Engineer: A tryptophan sits on one strand of our site, among nonpolar side chains and charged loops. The target is glucose-6-phosphate isomerase from the Parcubacteria group, possibly just one domain, and the binder is a nanobody, numbered sequentially along its chain.

Target: MEVKTQLKNEKPDIKRSLKELRSVLYDQEWYKKAKNFIVYYVWRGVKKEGDLRYDITIIPPKMLGKEFPKTKGHKHLNNFQELITVLEGQAFYLSQWGKKNKINKIQVVKARKGDWIIMPANCDHLTINPAKKRLVMANWLSKKCKSDYSLFEKYQGAGYYYTKTGWLKNRNYAKITKLRFKKPLKSSPKNLDFLKK

Starting nanobody: QVKLQESGGGLVQPGGSLRLSCASSVPLSRFYGLGWYRQAPGKQRELVAGILGRSIIKYADSVKGRFTISRDDAKNTVFLQMNSLTTEDTAVYYCNAKRLGDEGEEDYWGQGTQVTVSS

Modelled complex:
């Protein structure tokens, strides 16, 4: 699908600092001594198509103590889906379903340059950069999409952390099911109507 | 530490072409953004063309279809191919590179190269 490119700002619209991620970090002891820095950057609306916007996210490979760099994580209000592709580097896309401190399903999609991911509705999700080089990714999503950060803020992140020693359970959840791993799509969907709701 | 050096400017007749080069003292992969800006006398500096990451390219409307930005990572060089030039393209052209620092974006600028389109 070809989409007309619109001129956008050269500066990022969002700069997420380490301080802003404090509530979701695995390595709290490291955080107490760490100097603040920007964990990831977002450019919103680099392209547009009707009610859809195309955002760019860059996550440098700087570790969060023992944990790999990640987005803060959220759930989309009003059940909007999201279409994601990796432009540079590698990503782990974690999504989870549950109620309060009980996780009934949690999955990870491992993706690399050229892979596509449909982020489902009704899940809390985040992106991890597991590599030693930067992650550059793009998202198609509705301009009407709003984010709810409250679950991850309350329970200190997702049900698992990705660390130097691998996946570790987040003990702030009373129930966590086993991680499932799913494969990404190898090409984009032909149209984006499923993102409009 | 980061140094950018432009070259390739000069005097050209309307309808002509020029190719600008910007040599970087460090690998281009250290930057998240690369671009060309221009400033005509009495005007504000404006974006001409840019690359976000490795592949997201944008152009000012006034140059779209006539100018092409590109990069050669092996040579640490960014290019601006300028075709079908008009007198409205007369300006000093500046190379810009953007890096993600710990406290935000860091901008680096070259010294500029003059492009003059005149019969």
């Amino acid at each position: 699908m070809e989409v007309k490119t619109q001129l956008k700002n050269e500066k990022p619209d969002i700069k997420r600092s380490l301080k802003e991620l404090r509530s979701v970090l695995y390595d709290q002891e490291w955080y107490k001594k760490a100097k603040n820095f920007i964990v990831y950057y977002v450019w919103r609306g680099v392209k547009k198509e009707g009610d859809l916007r195309y955002d760019i996210t860059i996550i440098p490979p700087k570790m969060l103590g023992k944990e790999f760099p990640k987005t803060k994580g959220h759930k989309h209000l009003n059940n909007f889906q999201e279409l994601i592709t990796v432009l540079e580097g590698q990503a782990f896309y974690l999504s989870q379903w549950g109620k309060k401190n009980k996780i009934n399903k949690i999955q990870v999609v491992k993706a690399r340059k050229g892979d596509w991911i449909i982020m489902p509705a009704n899940c809390d999700h985040l992106t991890i950069n597991p590599a030693k080089k930067r992650l550059v990714m793009a998202n198609w999503l509705s301009k009407k999409c709003k984010s709810d950060y409250s679950l991850f803020e309350k329970y200190q992140g997702a049900g698992y952390y990705y660390t130097k020693t691998g996946w570790l359970k987040n003990r702030n959840y009373a129930k966590i099911t086993k991680l499932r791993f799913k494969k990404p799509l190898k090409s984009s969907p032909k149209n984006l109507d499923f993102l409009k709701k | 530490q980061v140094k950018l050096q432009e070259s390739g400017g000069g005097l050209v007749q309307p309808g002509g072409s020029l190719r600008l080069s910007c040599a970087s003292s460090v690998p281009l992969s250290r930057f998240y953004g690369l671009g060309w800006y221009r400033q005509a006398p009495g005007k504000q500096r404006e974006l001409v063309a840019g690359i976000l990451g490795r592949s997201i390219i944008k152009y000012a409307d006034s140059v779209k279809g006539r100018f092409t930005i590109s990069r050669d990572d092996a040579k640490n060089t960014v290019f601006l191919q300028m075709n079908s030039l008009t007198t409205e393209d007369t300006a000093v052209y500046y190379c810009n590179a953007k890096r993600l620092g710990d406290e935000g974006e860091e901008d680096y600028w070259g010294q500029g190269t003059q492009v003059t389109v005149s019969s």

Analyst: That tryptophan is the target's Trp43. All the structures here are predicted, and the outcomes are scored from them, with nothing measured. Each variant is compared with the reference, the best design so far.

Engineer: What do Y32R, I56L and K58I do together?

Analyst: In CDR1, Tyr32 rests on target Trp43 and Ile58. In CDR2, Ile56 meets target Ile56 and Leu87, and Lys58 meets target Leu7. The variant scores far below the start, with no reliable pose. Arginine may suit that nonpolar patch poorly, but no replacement is tested alone.

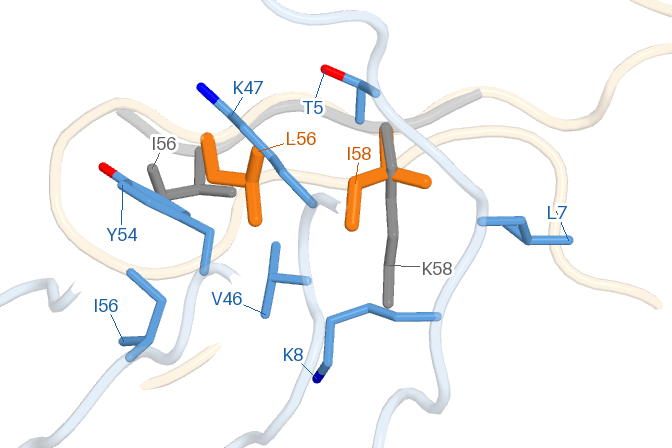
I56L and K58I laid onto the earlier pose near target Leu7, Val46 and Ile56, with old side chains gray, new ones orange and target residues blue. Each close-up shows one of several predicted models, with close polar atoms joined by dashes; some don't hold up in repeat predictions, and the text doesn't count them.

Engineer: And G53L, I56F and K58R, all in CDR2?

Analyst: Gly53 only grazes target Glu88 and Arg134, while the other two sit as before. This is a predicted gain, and it becomes the reference. Leu53 reaches target Ile56 and Val136, Phe56 spreads over target Val46, Lys47, Tyr54 and Ile56, and Arg58 stays on target Leu7. The larger hydrophobic side chains probably cover the strands better, though the credit is shared.

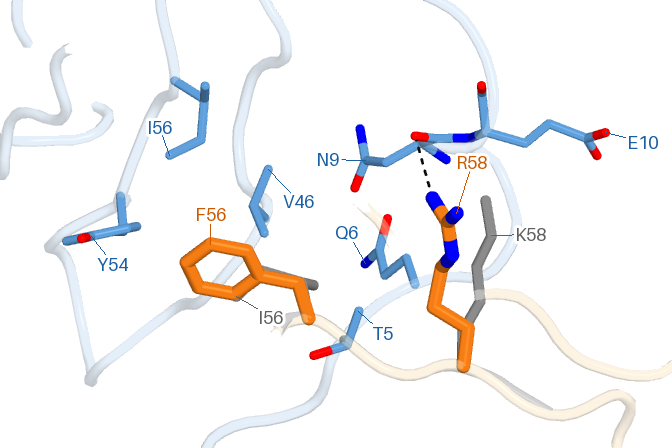
K58R and I56F, with the old binder laid onto the new pose, near target Glu10, Val46, Tyr54 and Ile56.

Engineer: What about Y32L, L52P, K98Q and D102A?

Analyst: Tyr32 and Leu52 both touch target Trp43, and Leu52 also meets target Val46. In CDR3, Lys98 lies against target Lys11, and Asp102 brushes target Lys62. The predicted loss is large, and the binder's placement becomes uncertain. Proline could distort CDR2, although any of the four may contribute.

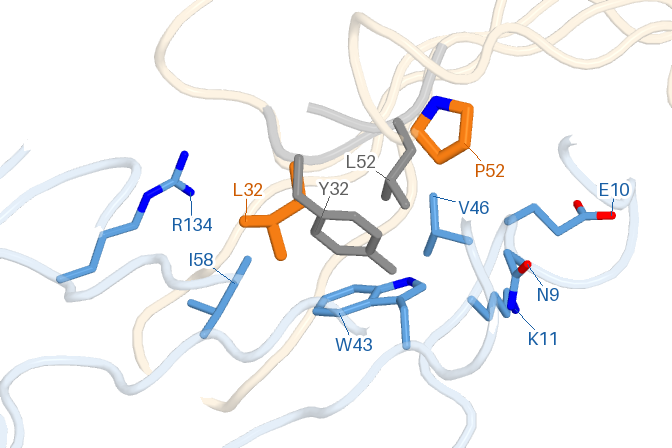
Y32L and L52P laid onto the earlier pose near target Trp43 and Val46.

Engineer: How do L53V, F56L, R58N and K98Y fare?

Analyst: Leu53 and Phe56 cover the strands around target Ile56, Arg58 touches target Leu7, and Lys98 touches target Lys11. The variant scores far below the reference and has no trustworthy pose. Shrinking both hydrophobic side chains may leave the strands poorly covered.

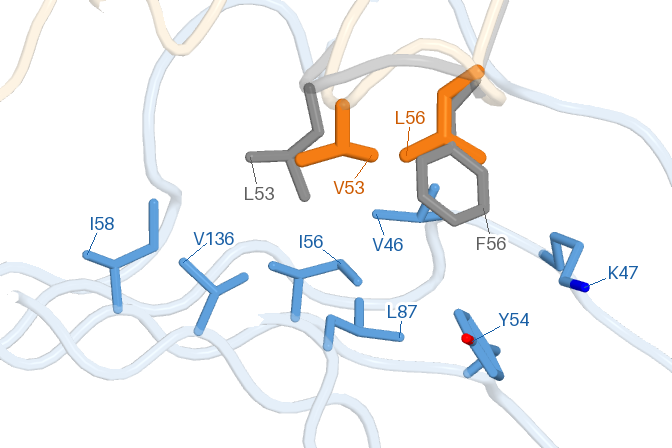
F56L and L53V laid onto the earlier pose near target Val46, Tyr54, Ile56 and Val136.

Engineer: And E103R alone?

Analyst: Glu103, in CDR3, has no lasting contact with the target. The score is essentially unchanged, so the reference stays. Arginine finds no steady partner either, which probably explains why reversing the charge matters so little.

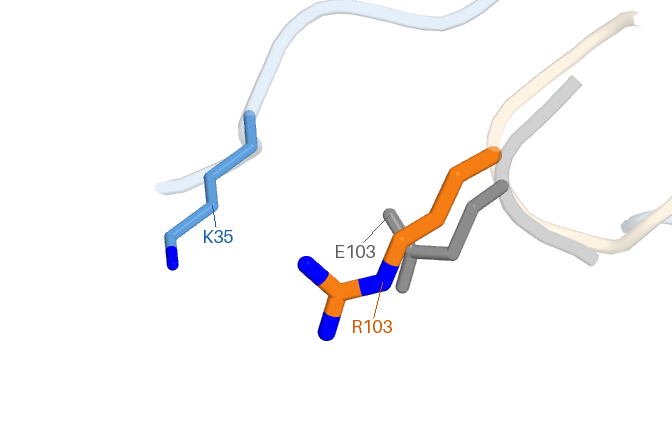
E103R with target Lys35.

Engineer: What does Y32V do?

Analyst: Tyr32 leans on target Trp43. Valine scores above the reference and is carried forward. It keeps that contact, while binder Leu100 gains target Trp43, Phe56 gains target Leu87, and Gly101 makes a backbone hydrogen bond to target Tyr41. Binder Tyr37 loses its hydrogen bond to target Glu10. A smaller side chain may let CDR3 settle closer in this pose.

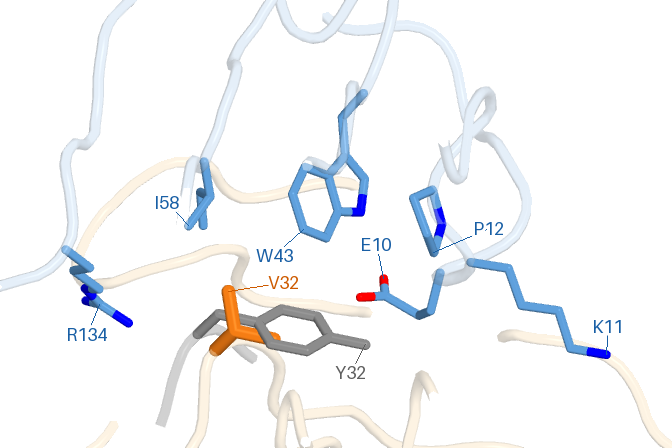
Y32V near target Glu10, Trp43 and Ile58.

Engineer: Take L52N, F56N, G101S and D102E.

Analyst: Leu52 touches target Trp43, Phe56 covers the strands, and Gly101 bonds to target Tyr41. Asp102 pairs backbones with target Ile38 and forms a salt bridge with target Lys62. A large predicted loss follows, without a dependable pose. Polar amides are likely poor substitutes on a hydrophobic surface, and the CDR3 replacements may also disturb its bonds.

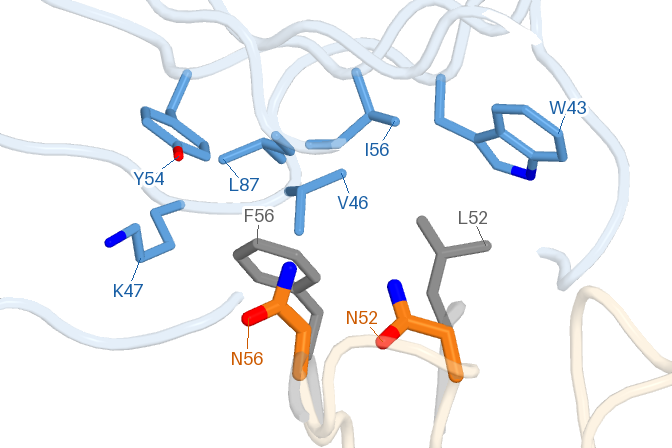
F56N and L52N laid onto the earlier pose near target Trp43, Val46, Tyr54 and Ile56.

Engineer: What about V32Y, L52I and E103R?

Analyst: Val32 and Leu52 both sit on target Trp43, and Glu103 skims target Lys35 and Ile38. This scores far below the reference. Tyr32 keeps the tryptophan, Ile52 moves to target Leu7 and Glu10, and Arg103 hardly touches anything. Binder Leu53 loses target Val136 and Phe56 loses target Leu87, but the contacts do not clearly explain so large a drop.

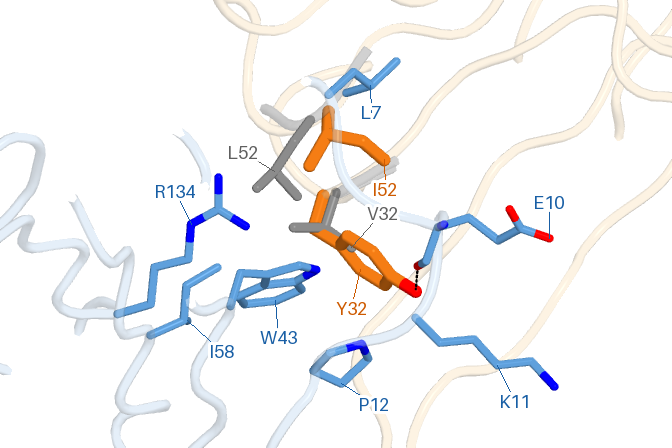
L52I and V32Y near target Leu7, Glu10 and Trp43.

Engineer: And L34V, R58I, G101S and E105R?

Analyst: Leu34 grazes target Glu10, Arg58 forms a salt bridge with it, and Gly101 bonds to target Tyr41. Glu105 lies along target Lys11 and Pro12 and pairs with target Lys15. The predicted loss is large, and no convincing pose emerges. Removing those salt bridges and placing arginine beside lysines are plausible causes.

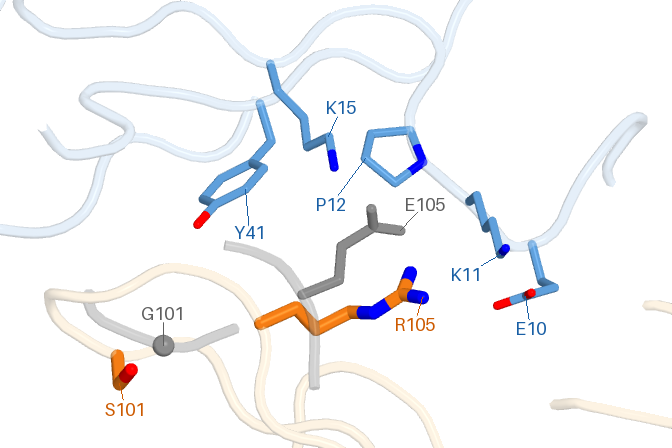
E105R and G101S near target Lys11, Lys15 and Tyr41.

Engineer: How do V32Y, L52I, R54V and E103R fare?

Analyst: Val32 and Leu52 touch target Trp43, Arg54 has no steady partner, and Glu103 skims target Lys35 and Ile38. The variant scores above the reference, and all four replacements are carried forward. The pose shifts. Tyr32 touches target Trp43 and hydrogen-bonds to the backbone of target Glu10, Ile52 meets target Leu7 and Asn9, and Val54 rests on target Val136. Arg103 stays peripheral. Binder Ser29 and Phe31 gain backbone hydrogen bonds to target Arg134, and framework Leu47 pairs backbones with target Thr5.

Only R54V separates this from the earlier three-replacement variant, so it makes the difference in this background. Removing a positive charge that starts out near target Arg134, and adding a compact hydrophobic group, may allow the new fit.

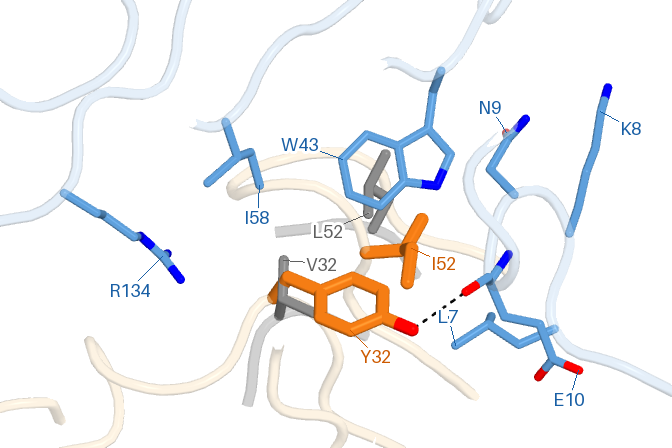
L52I and V32Y near target Leu7, Asn9, Glu10 and Trp43.

Engineer: What does L53H do?

Analyst: Leu53 now nestles among target Trp43, Val46 and Ile56. Histidine brings a large predicted loss. It still touches target Trp43 and Ile56 but misses Val46. A flat, polar ring probably fits this hydrophobic spot less well than leucine.

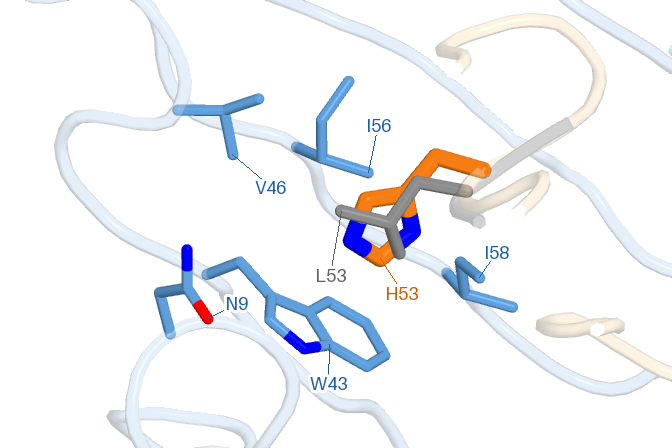
L53H near target Trp43, Val46 and Ile56.

Engineer: And G50M, L53V and R58Q?

Analyst: Gly50 lightly touches target Leu7, and Leu53 fills that same spot. Arg58 lies along target Leu7 and Lys8 and hydrogen-bonds to target Asn9. The variant lands far below the reference, with its pose unresolved. Methionine may crowd the interface, or valine may fall short of the strands.

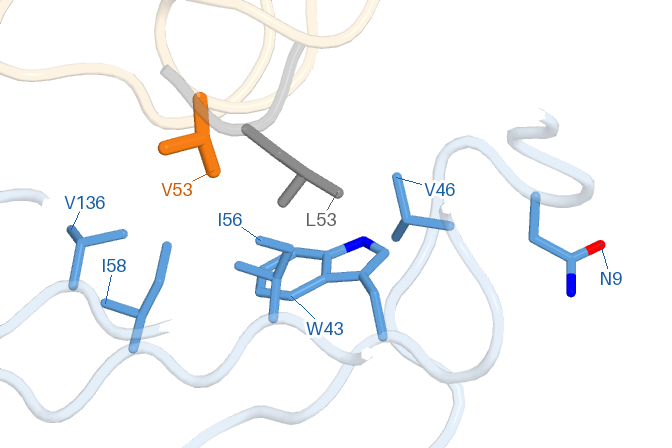
L53V near target Trp43, Val46 and Ile56.

Engineer: What about F56D?

Analyst: Phe56 covers target Val46, Lys47, Tyr54 and Ile56. Aspartate scores far below it and only brushes target Asn9 and Val46. A short, charged side chain presumably cannot replace the ring's broad nonpolar contact, even with a lysine nearby.

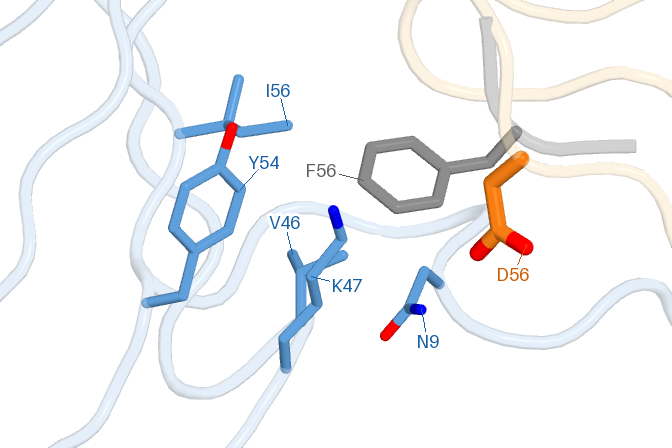
F56D near target Val46, Lys47, Tyr54 and Ile56.

Engineer: How do S29P, Y32I and L100V compare?

Analyst: Ser29 bonds through its backbone to target Arg134, Tyr32 engages target Glu10 and Trp43, and Leu100 touches target Tyr41, Trp43 and Ile58. The result is a predicted loss. Pro29 and Val100 keep those partners, and Ile32 sits on target Trp43 and Ile58 but lacks tyrosine's hydrogen bond. Binder Leu47 also loses target Thr5. Tyrosine may suit the shifted pose better, though its effect is not isolated.

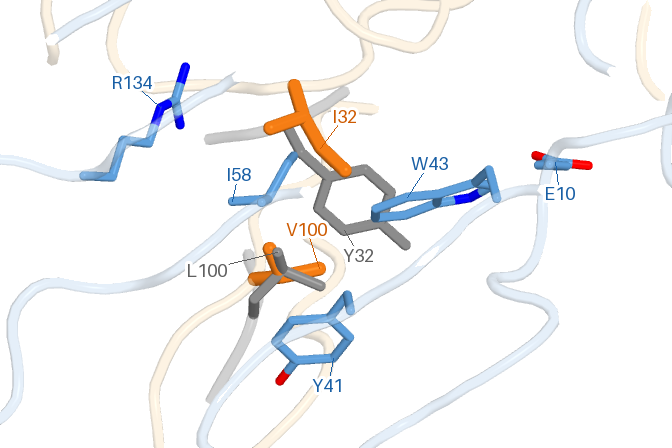
Y32I and L100V near target Glu10, Tyr41, Trp43 and Ile58.

Engineer: And L34F, G50E, G101N and G104S?

Analyst: Leu34 and Gly50 graze target Leu7, Gly101 bonds to target Tyr41, and Gly104 skims target Lys15, Ile38 and Tyr41. This scores far below the reference and yields no credible pose. Every replacement adds bulk, so crowding or lost glycine flexibility may be responsible.

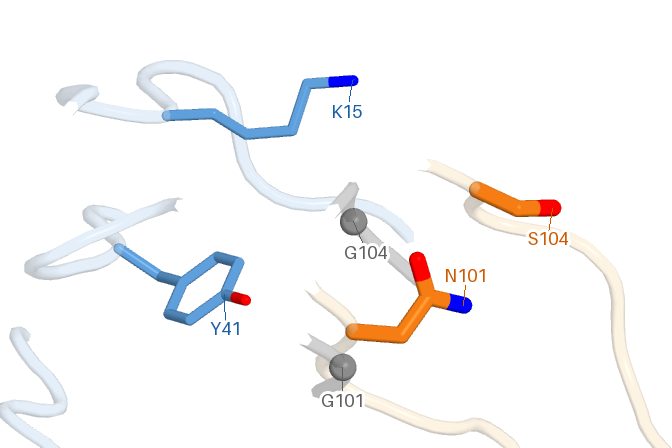
G101N and G104S near target Lys15 and Tyr41.

Engineer: Which design comes out best overall?

Analyst: The one carrying L52I, G53L, R54V, I56F, K58R and E103R, with Tyr32 restored. It scores far above the start, and its predicted interface is confident.

Its sequence: QVKLQESGGGLVQPGGSLRLSCASSVPLSRFYGLGWYRQAPGKQRELVAGIILVSFIRYADSVKGRFTISRDDAKNTVFLQMNSLTTEDTAVYYCNAKRLGDRGEEDYWGQGTQVTVSS

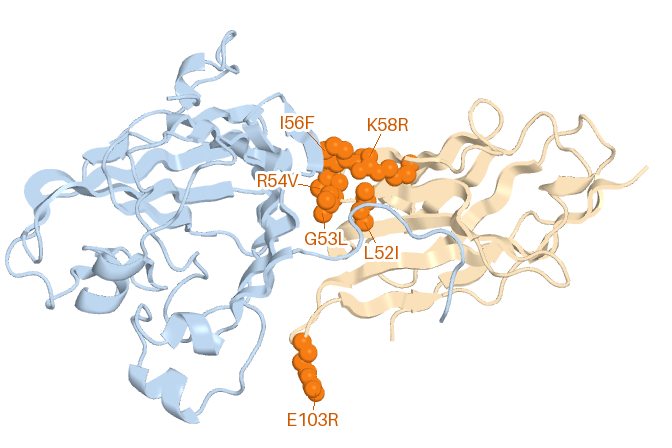
The whole final complex, with the target pale blue, the binder pale orange and side chains that differ from the start as orange spheres.

Engineer: What does this target want from a binder?

Analyst: The predictions favor hydrophobic cover for its strands: binder Leu53 against target Trp43, Val46 and Ile56, an aromatic Phe56 reaching target Tyr54, a small Val54 on target Val136, and Leu100 beside target Tyr41. Binder position 32 depends on the pose, with valine favored earlier and tyrosine present in the best design.

Around that core, the favored model pairs binder Lys98 with target Glu10, Asp102 with target Lys62, and Glu105 with target Lys15. Binder Ile52, Arg58 and the framework hold the target's N-terminal stretch, while position 103 tolerates either charge.

The clearest things to avoid are histidine at binder position 53, aspartate at 56, and arginine at 54 alongside Tyr32 and Ile52. The predictions also favor keeping binder Gly50 and Gly101, though that evidence comes only from combined replacements.